# Mutating a minibinder against a spore germination immunoglobulin-like domain

The target is a bacterial spore germination immunoglobulin-like domain-containing protein from Chloroflexota, and the sequence shown may be one domain of it.

Target sequence: MPASALPTRLLLFCALWLGACSLAKPSPTPLPSPTPAIPQVQILFPAHNQQVIEGLVFDIDILARDAAQGIARIELHVDGELAQAIESEADALNEFRVTMNWFAKGIGWHKFEARAYRPNGEPSQAAIIALEVVPAP

The binder is a helical miniprotein of 81 residues.

Starting design: SERARRQRERLLRIIREARERYPGDSEAAEEVYEELIEAVRAIGDDEDAFEELAMEFYDFLKDFIPDPEERFRYLQRLAAQ

Modelled complex:
């Protein structure tokens, strides 16, 4: 469940500071500040359809953003199983970038899914790439 | 296994020599990679040893190519050979 919405008091503050001139406060009801519907996540590298060499450990670089509550945790799943998770060390961060690693094992294609989570557990959609593990030359 | 332990020790010696002879030289990483491949071939089907050797190379590579994006591009060049 999401954390409490921001109080409406901030909107009233803004209206007071704007209202000196010929405009009375506009009639519109205060709208709650829109929280982006869900956090956003992307895999910065590798790119979809890239190859990696069997037997190497390589990096997977992930960026997550959420202006409302921030990001508390990023998870990487490979072929449907949790491979690594990293939590922010401090308060949730509006922008959280992590570098994970993976040992390239299993010739063929593997599905990598990254998800980011708010402190209340609300998830992003998955960022998904496929990588092909190939034999060393 | 004893073979895997010997290969790990050999790789570590090669890494130390690379750092001493080529401090800060990223071309040394290609030499270490070639030795890693030889080591992996020598140990055969010992998956735990395989991953352990791969982690040693990864730790070494981080010292010579500290930027993760540059490091990934380097690994891509190896894959293209």
């Amino acid at each position: 469940m999401p954390a409490s919405a921001l109080p409406t008091r901030l909107l009233l503050f803004c209206a007071l500071w704007l209202g000196a001139c010929s405009l009375a406060k506009p009639s519109p009801t205060p709208l709650p500040s829109p929280t982006p519907a869900i956090p956003q996540v992307q895999i910065l590298f590798p790119a979809h359809n890239q190859q990696v060499i069997e037997g190497l450990v390589f990096d997977i670089d992930i960026l997550a953003r959420d202006a409302a509550q921030g990001i508390a945790r990023i998870e990487l799943h490979v072929d449907g199983e949790l491979a690594q998770a990293i939590e922010s060390e401090a308060d949730a961060l509006n922008e959280f970038r992590v570098t994970m690693n993976w040992f390239a094992k299993g010739i063929g294609w593997h599905k990598f899914e990254a998800r980011a989570y708010r402190p209340n557990g609300e998830p992003s959609q998955a960022a998904i790439i496929a990588l092909e593990v190939v034999p060393a030359p | 296994s004893e073979r895997a332990r010997r290969q790990r020790e050999r790789l570590l010696r090669i890494i130390r020599e690379a750092r001493e002879r080529y401090p800060g030289d990223s071309e040394a990483a290609e030499e270490v990679y070639e030795e890693l491949i030889e080591a992996v071939r020598a140990i055969g089907d010992d998956e735990d040893a395989f991953e352990e050797l791969a982690m040693e190379f990864y730790d070494f590579l981080k010292d010579f190519i500290p930027d993760p994006e540059e490091r990934f591009r380097y690994l891509q060049r190896l894959a293209a050979q």

The site consists mainly of strands, where the target's hydrophobic F45, L56, V57 and F103 lie among polar groups such as D59, N101 and the loop residue K105. All structures and binding outcomes here are computed estimates, and none has been measured. Each variant is compared with the baseline, the best design so far.

## Y to I at position 58

Binder Y58, on helix 3, packs against target V57, D59 and N101 and hydrogen bonds to D59. With isoleucine here, predicted affinity falls sharply. I58 touches only V57, and several neighbors lose target L56. A short aliphatic side chain probably cannot replace the ring's reach and its hydroxyl.

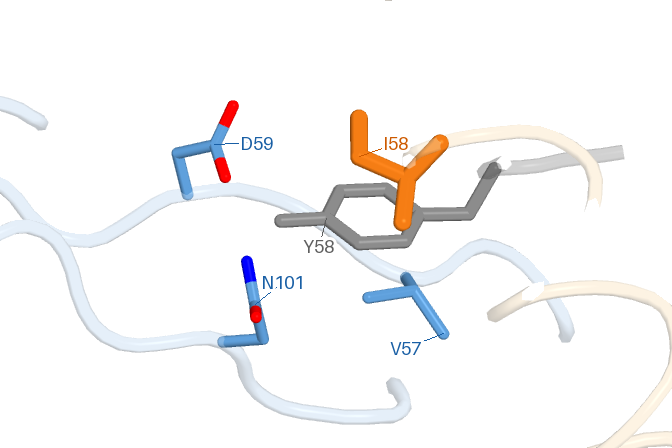
Y to I at position 58 beside target V57, D59 and N101, with the old side chain gray, the new one orange and target residues blue. Only one of the repeated predictions is pictured each time, with dashes for its possible hydrogen bonds; the text goes by what most predictions agree on, which may be fewer bonds.

## A to E at position 54, R to Q at position 71, L to V at position 78

Binder A54 rests on target L56 and F103, R71 forms a salt bridge with target D59, and L78 grazes target I53 and P137. Predicted affinity is much worse for this variant, which has no reliable binding mode. Pushing a carboxylate against hydrophobic residues and removing a charge pair could both contribute.

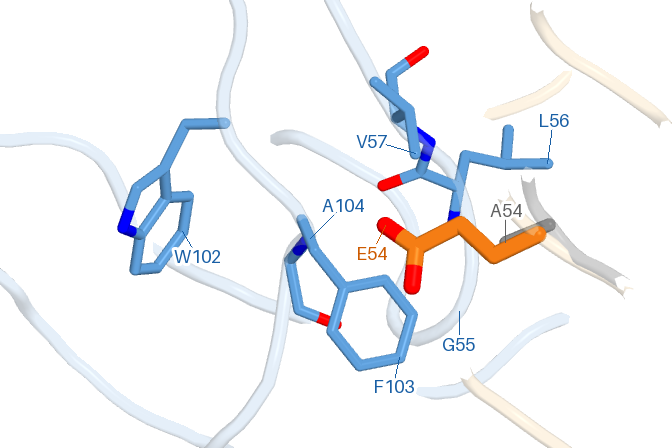
A to E at position 54, overlaid on the earlier pose, near target L56, V57 and F103.

## E to Q at position 47, F to Y at position 72, Q to E at position 81

Binder E47 pairs with target K105, F72 packs against target F45, P46 and Q50, and Q81 brushes target P137. Modelled binding gets worse. The binder shifts, and Y72 lies against target V52 and L56 through F58, hydrogen bonding to the I53 backbone. Q47 loses the salt bridge, although binder E51 picks it up. The new contacts apparently fail to repay the rearrangement.

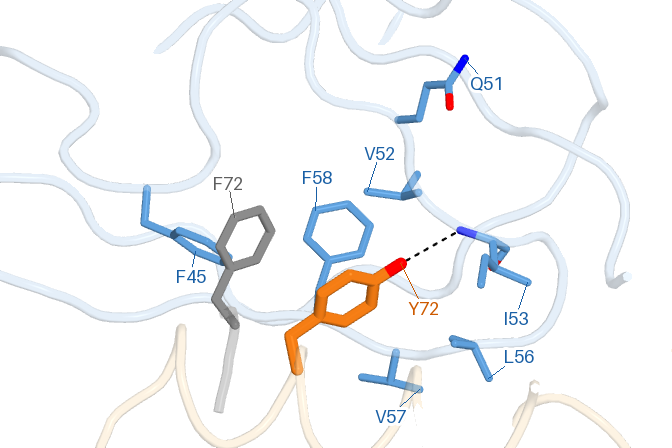
F to Y at position 72 among target F45, V52, I53 and F58.

## E to W at position 51, E to D at position 69, L to V at position 75

Binder E51, E69 and L75 lie against target F103, F45 and F58, respectively. With these mutations, predicted affinity drops steeply, and no dependable complex emerges. Tryptophan may crowd F103 while the two shorter side chains pull back from their partners.

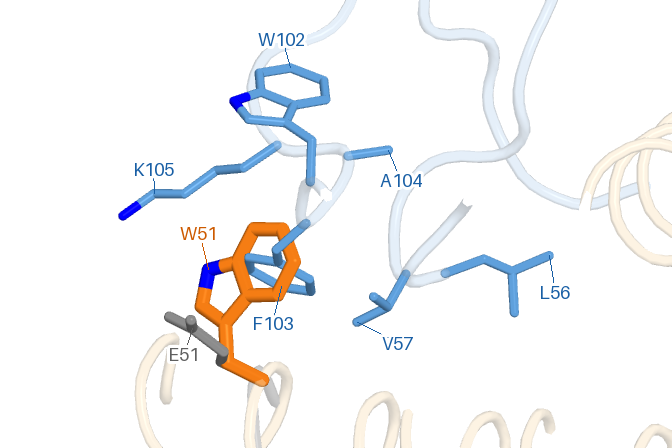
E to W at position 51, overlaid on the earlier pose, near target F103 and K105.

## M to F at position 55

Binder M55, on helix 3, contacts target V57. The mutation improves predicted affinity and becomes the baseline. F55 still packs on V57, while binder A54 loses target L56, so the contacts alone do not explain the gain. A rigid ring may cover the strand better than flexible methionine.

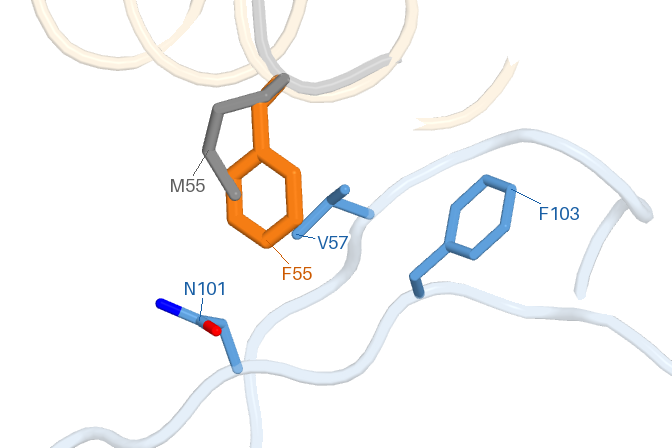
M to F at position 55 beside target V57, N101 and F103.

## Y to R at position 33, E to F at position 51, F to W at position 57

Binder Y33 and F57 both touch target L56, and E51 touches target F103. Modelled binding gets much worse, and the binder cannot be placed with confidence. Added charge and bulk around L56 may be responsible, but so may the ring at position 51.

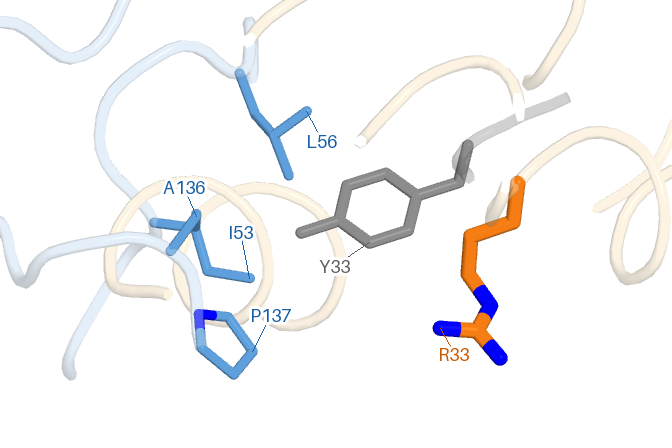
Y to R at position 33, overlaid on the earlier pose, near target I53, L56 and P137.

## E to R at position 69

Binder E69, on helix 4, packs against target F45. With arginine here, predicted affinity falls. R69 keeps that contact but comes close to target R97, and repulsion between the positive charges is a plausible cause.

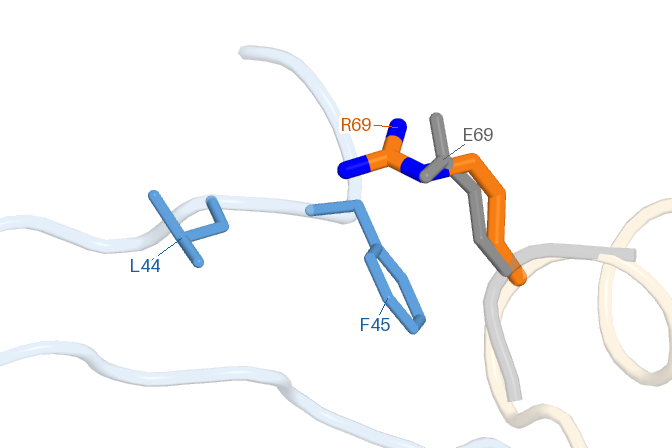
E to R at position 69 beside target L44 and F45.

## P to M at position 68, E to R at position 69, Q to H at position 76

Binder P68 and E69 touch target F45, while Q76 hydrogen bonds to the backbone of target Q51. Predicted affinity improves greatly, and all three mutations enter the baseline.

The binder shifts. M68 reaches target F45, D59 and D61, and R69 hydrogen bonds to the target's L44 backbone. H76 packs on target V52, I53 and L56 and bonds to the I53 backbone. Binder E51 replaces E47 as the partner of target K105. Since R69 is unfavorable alone, the gain probably depends on one or both accompanying mutations and the new pose.

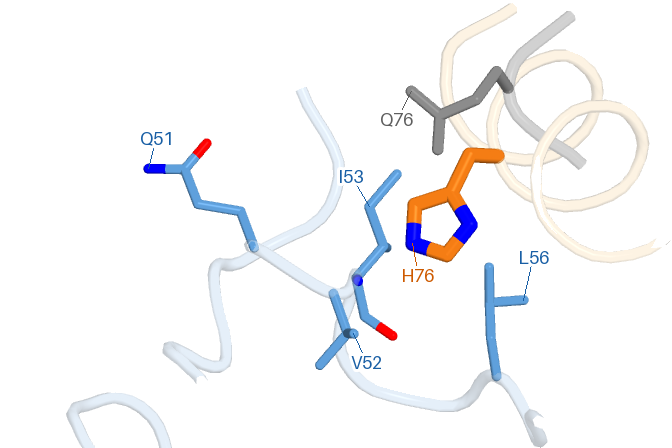
Q to H at position 76 near target V52, I53 and L56, with the old binder overlaid on the new pose.

## E to M at position 51, A to L at position 54, H to M at position 76

Binder E51 and A54 contact target F103, with E51 also pairing with K105, and H76 bonds to the target's I53 backbone. Modelled binding gets far worse, leaving no trustworthy pose. Methionines cannot reproduce either polar interaction, and leucine may not fit where alanine sits.

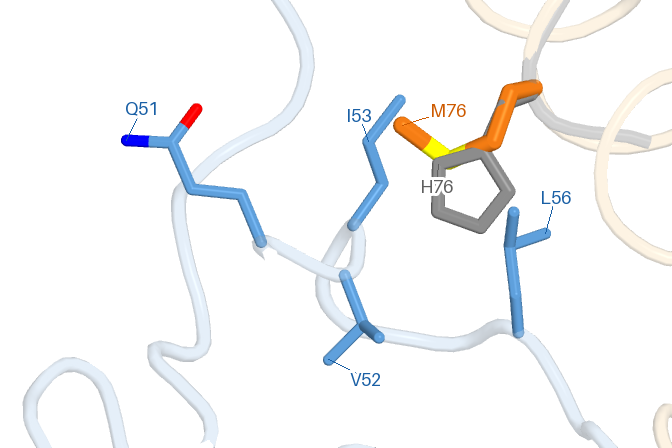
H to M at position 76, overlaid on the earlier pose, near target V52, I53 and L56.

## Y to S at position 58, R to K at position 71, H to R at position 76

Binder Y58 now bonds to both the backbone and side chain of target D59, which R71 also engages. H76 lies against target V52, I53 and L56. With these mutations, predicted affinity falls sharply, and placement is uncertain. Serine retains a hydroxyl and lysine a charge, but both are shorter and may miss D59.

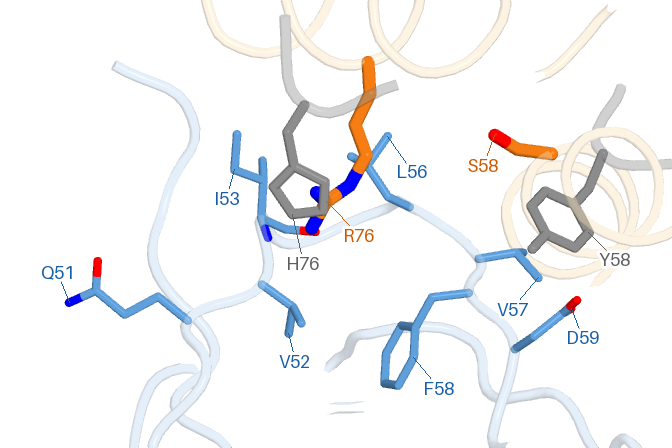
Y to S at position 58 and H to R at position 76, overlaid on the earlier pose, along target I53, V57 and D59.

## E to A at position 51, A to Y at position 54, H to L at position 76

Binder E51 and A54 meet target F103, and E51 and H76 make polar contacts with target K105 and I53, respectively. Predicted affinity is far worse, with no convincing complex. Both polar groups are gone, and tyrosine probably overfills the space beside F103.

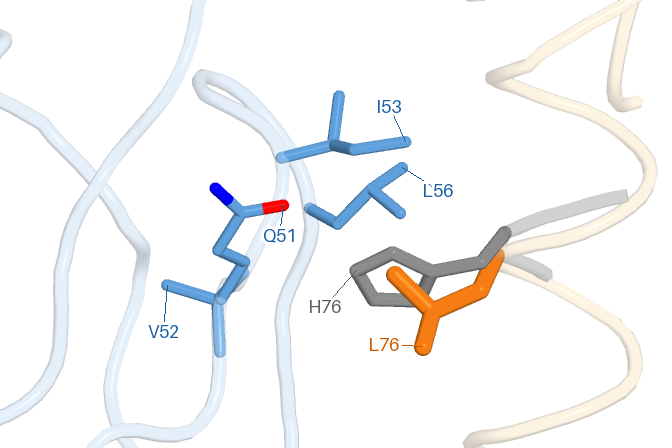
H to L at position 76 beside target V52, I53 and L56.

## A to V at position 54, R to F at position 69

Binder A54 touches target F103, while R69 packs on target F45 and bonds to the L44 backbone. Modelled binding gets much worse, and the pose is unresolved. Phenylalanine cannot donate that hydrogen bond, and branched valine is both bulkier than alanine and less suited to a helix. Either could matter.

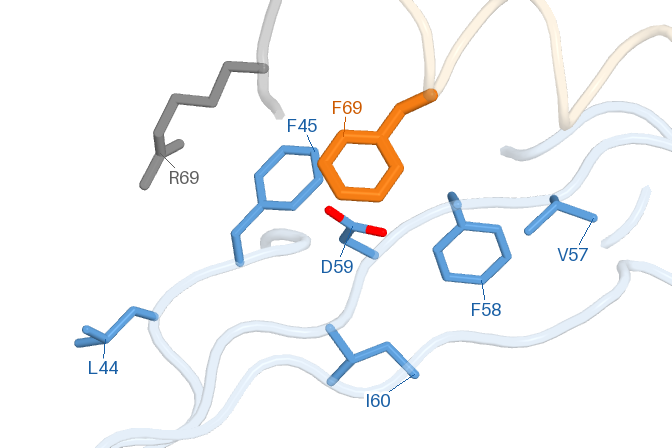
R to F at position 69, overlaid on the earlier pose, near target L44 and F45.

## F to H at position 60, H to Q at position 76

Binder F60 has no persistent target contact, whereas H76 packs on target V52, I53 and L56 and bonds to the I53 backbone. With these mutations, predicted affinity rises, and both join the baseline.

The restored Q76 keeps the backbone bond, and H60 stays off the interface. Elsewhere, binder R3 pairs with target E54, R10 reaches target A136, and F55 adds target W102. The benefit may therefore be indirect, and neither mutation can be credited alone.

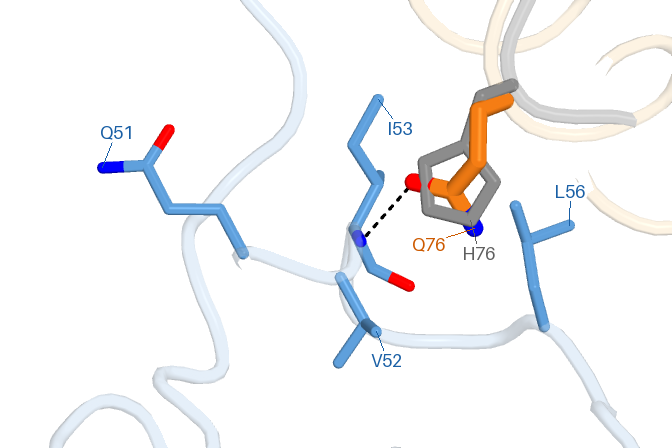
H to Q at position 76 beside target V52, I53 and L56.

## R to F at position 69, A to M at position 80

Binder R69 contacts target L44 and F45, and A80 rests on target P137. Predicted affinity worsens greatly, and no reliable pose is found. F69 again accompanies a large loss, which casts suspicion on it, although M80 could also crowd P137.

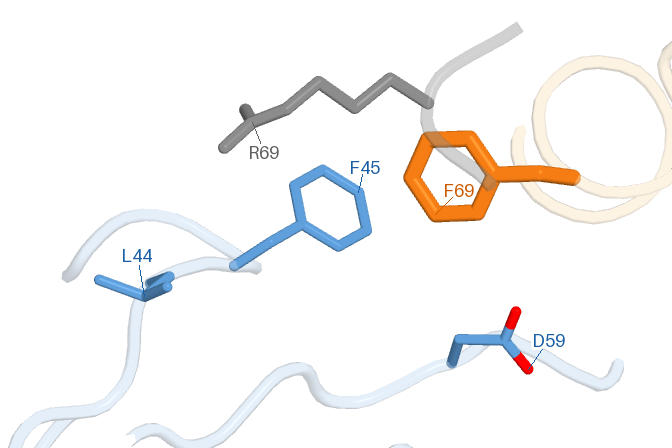
R to F at position 69, overlaid on the earlier pose, near target L44, F45 and D59.

## K to W at position 62, L to A at position 75

Binder K62 lightly touches target D59 and N101, as L75 does target L56 and V57. Modelled binding gets worse. W62 only grazes D59, and A75 only L56. Such faint contacts explain little, though losing positive charge near D59 or packing within the binder might contribute.

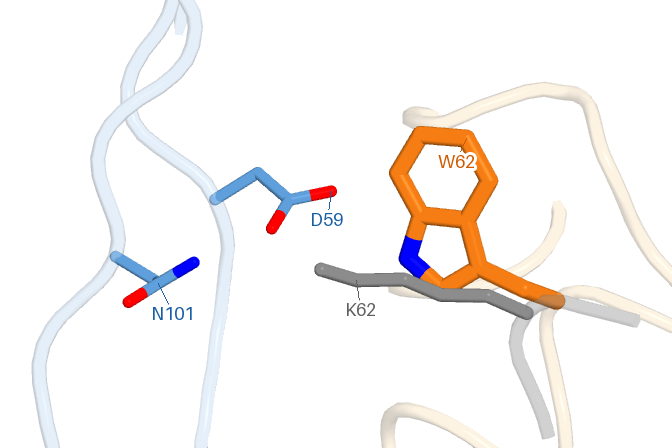
K to W at position 62 beside target D59 and N101.

## R to Q at position 3, Y to L at position 58, R to Y at position 71

Binder R3 pairs with target E54, while Y58 and R71 hold target D59. With these mutations, predicted affinity drops steeply, and the complex is poorly defined. Removing two salt bridges along with the tyrosine's hydrogen bonds is the likely reason.

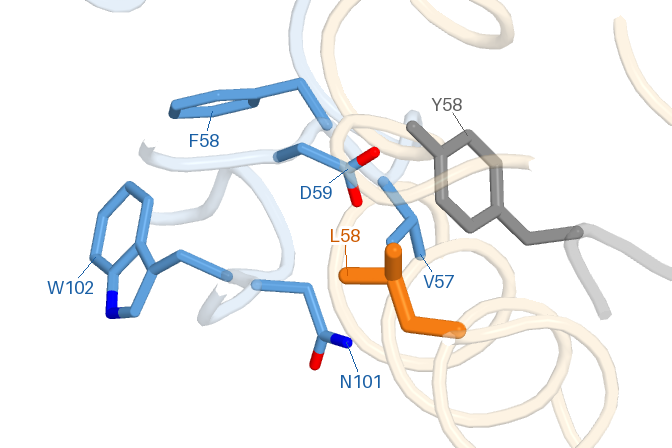
Y to L at position 58, overlaid on the earlier pose, near target V57, F58 and D59.

## F to V at position 50, R to E at position 69

Binder F50 packs on target F103, and R69 contacts target F45 and the L44 backbone. Predicted affinity is roughly maintained, so the baseline stands. V50 makes no lasting contact, and E69 keeps only F45. Binder L75 and Q76 gain packing on target L56, perhaps compensating. The backbone bond from R69 thus appears dispensable here.

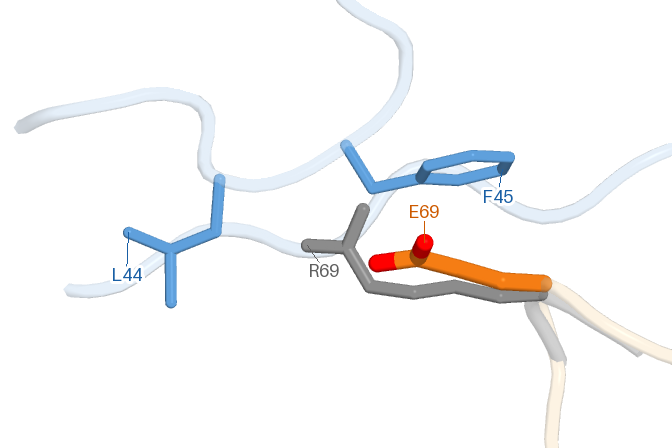
R to E at position 69 beside target L44 and F45.

## R to E at position 10, A to V at position 54

Binder R10 touches target A136, and A54 touches target F103. Modelled binding gets far worse, with no credible placement. The charge reversal may contribute, but this is another enlargement of position 54, suggesting a tight fit there.

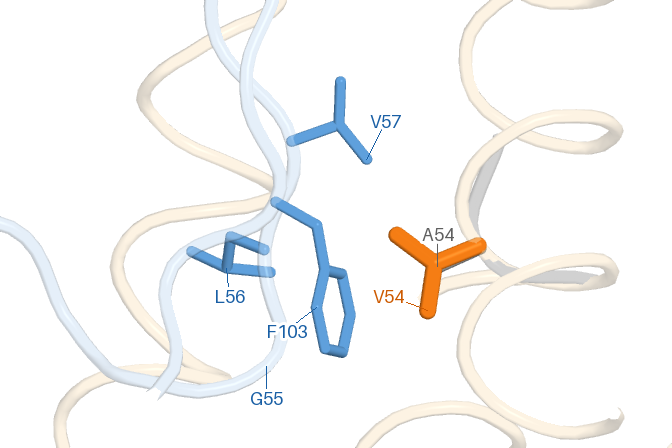
A to V at position 54, overlaid on the earlier pose, near target L56, V57 and F103.

## F to L at position 55

Binder F55 spans target V57, N101, W102 and F103. With leucine here, predicted affinity stays about where it was, and the baseline is kept. L55 only brushes V57 and N101, while binder L75 gains target L56. The ring's broad contacts seem not to be essential in this setting.

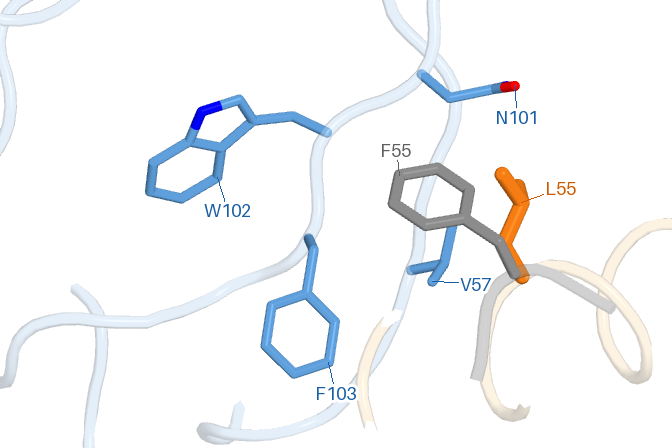
F to L at position 55 beside target V57, N101, W102 and F103.

## What the target asks of a binder

The best design carries M to F at position 55, F to H at position 60, P to M at position 68 and E to R at position 69. Its modelled interface is confident, and its predicted binding is far better than that of the starting design.

Final design: SERARRQRERLLRIIREARERYPGDSEAAEEVYEELIEAVRAIGDDEDAFEELAFEFYDHLKDFIPDMRERFRYLQRLAAQ

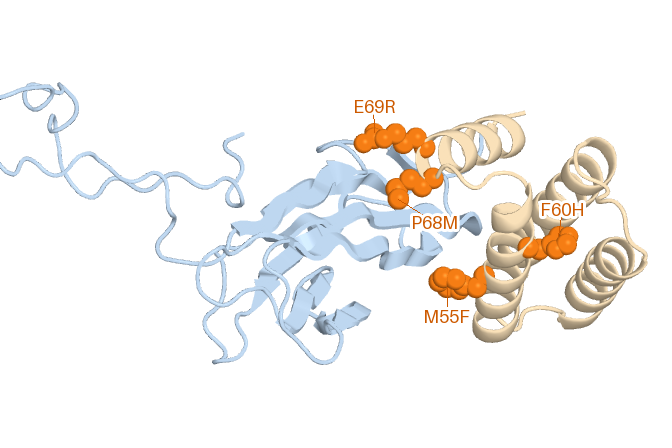
The final complex, with the target pale blue, the binder pale orange and side chains that differ from the start as orange spheres.

The predictions favor an interface carried by helices 3 and 4. On helix 3, they favor tyrosine at position 58 to pack on the strand and hydrogen bond to target D59, supported by R71 from helix 4. They also favor alanine at position 54 against target F103, glutamate at position 51 for target K105, and phenylalanine or leucine at position 55.

On helix 4, the favored arrangement places M68 and F72 against target F45, with glutamine or histidine at position 76 bonding to the target's I53 backbone. Position 69 accepts arginine or glutamate, depending on its neighbors. From helix 1, R3 and Q7 add polar contacts with target E54.

The predictions argue against shortening Y58, enlarging A54, placing phenylalanine at position 69, or exchanging the polar groups at positions 51 and 76 for hydrophobic ones. Only the first of these is supported by a single mutation, and the others are inferred from combinations.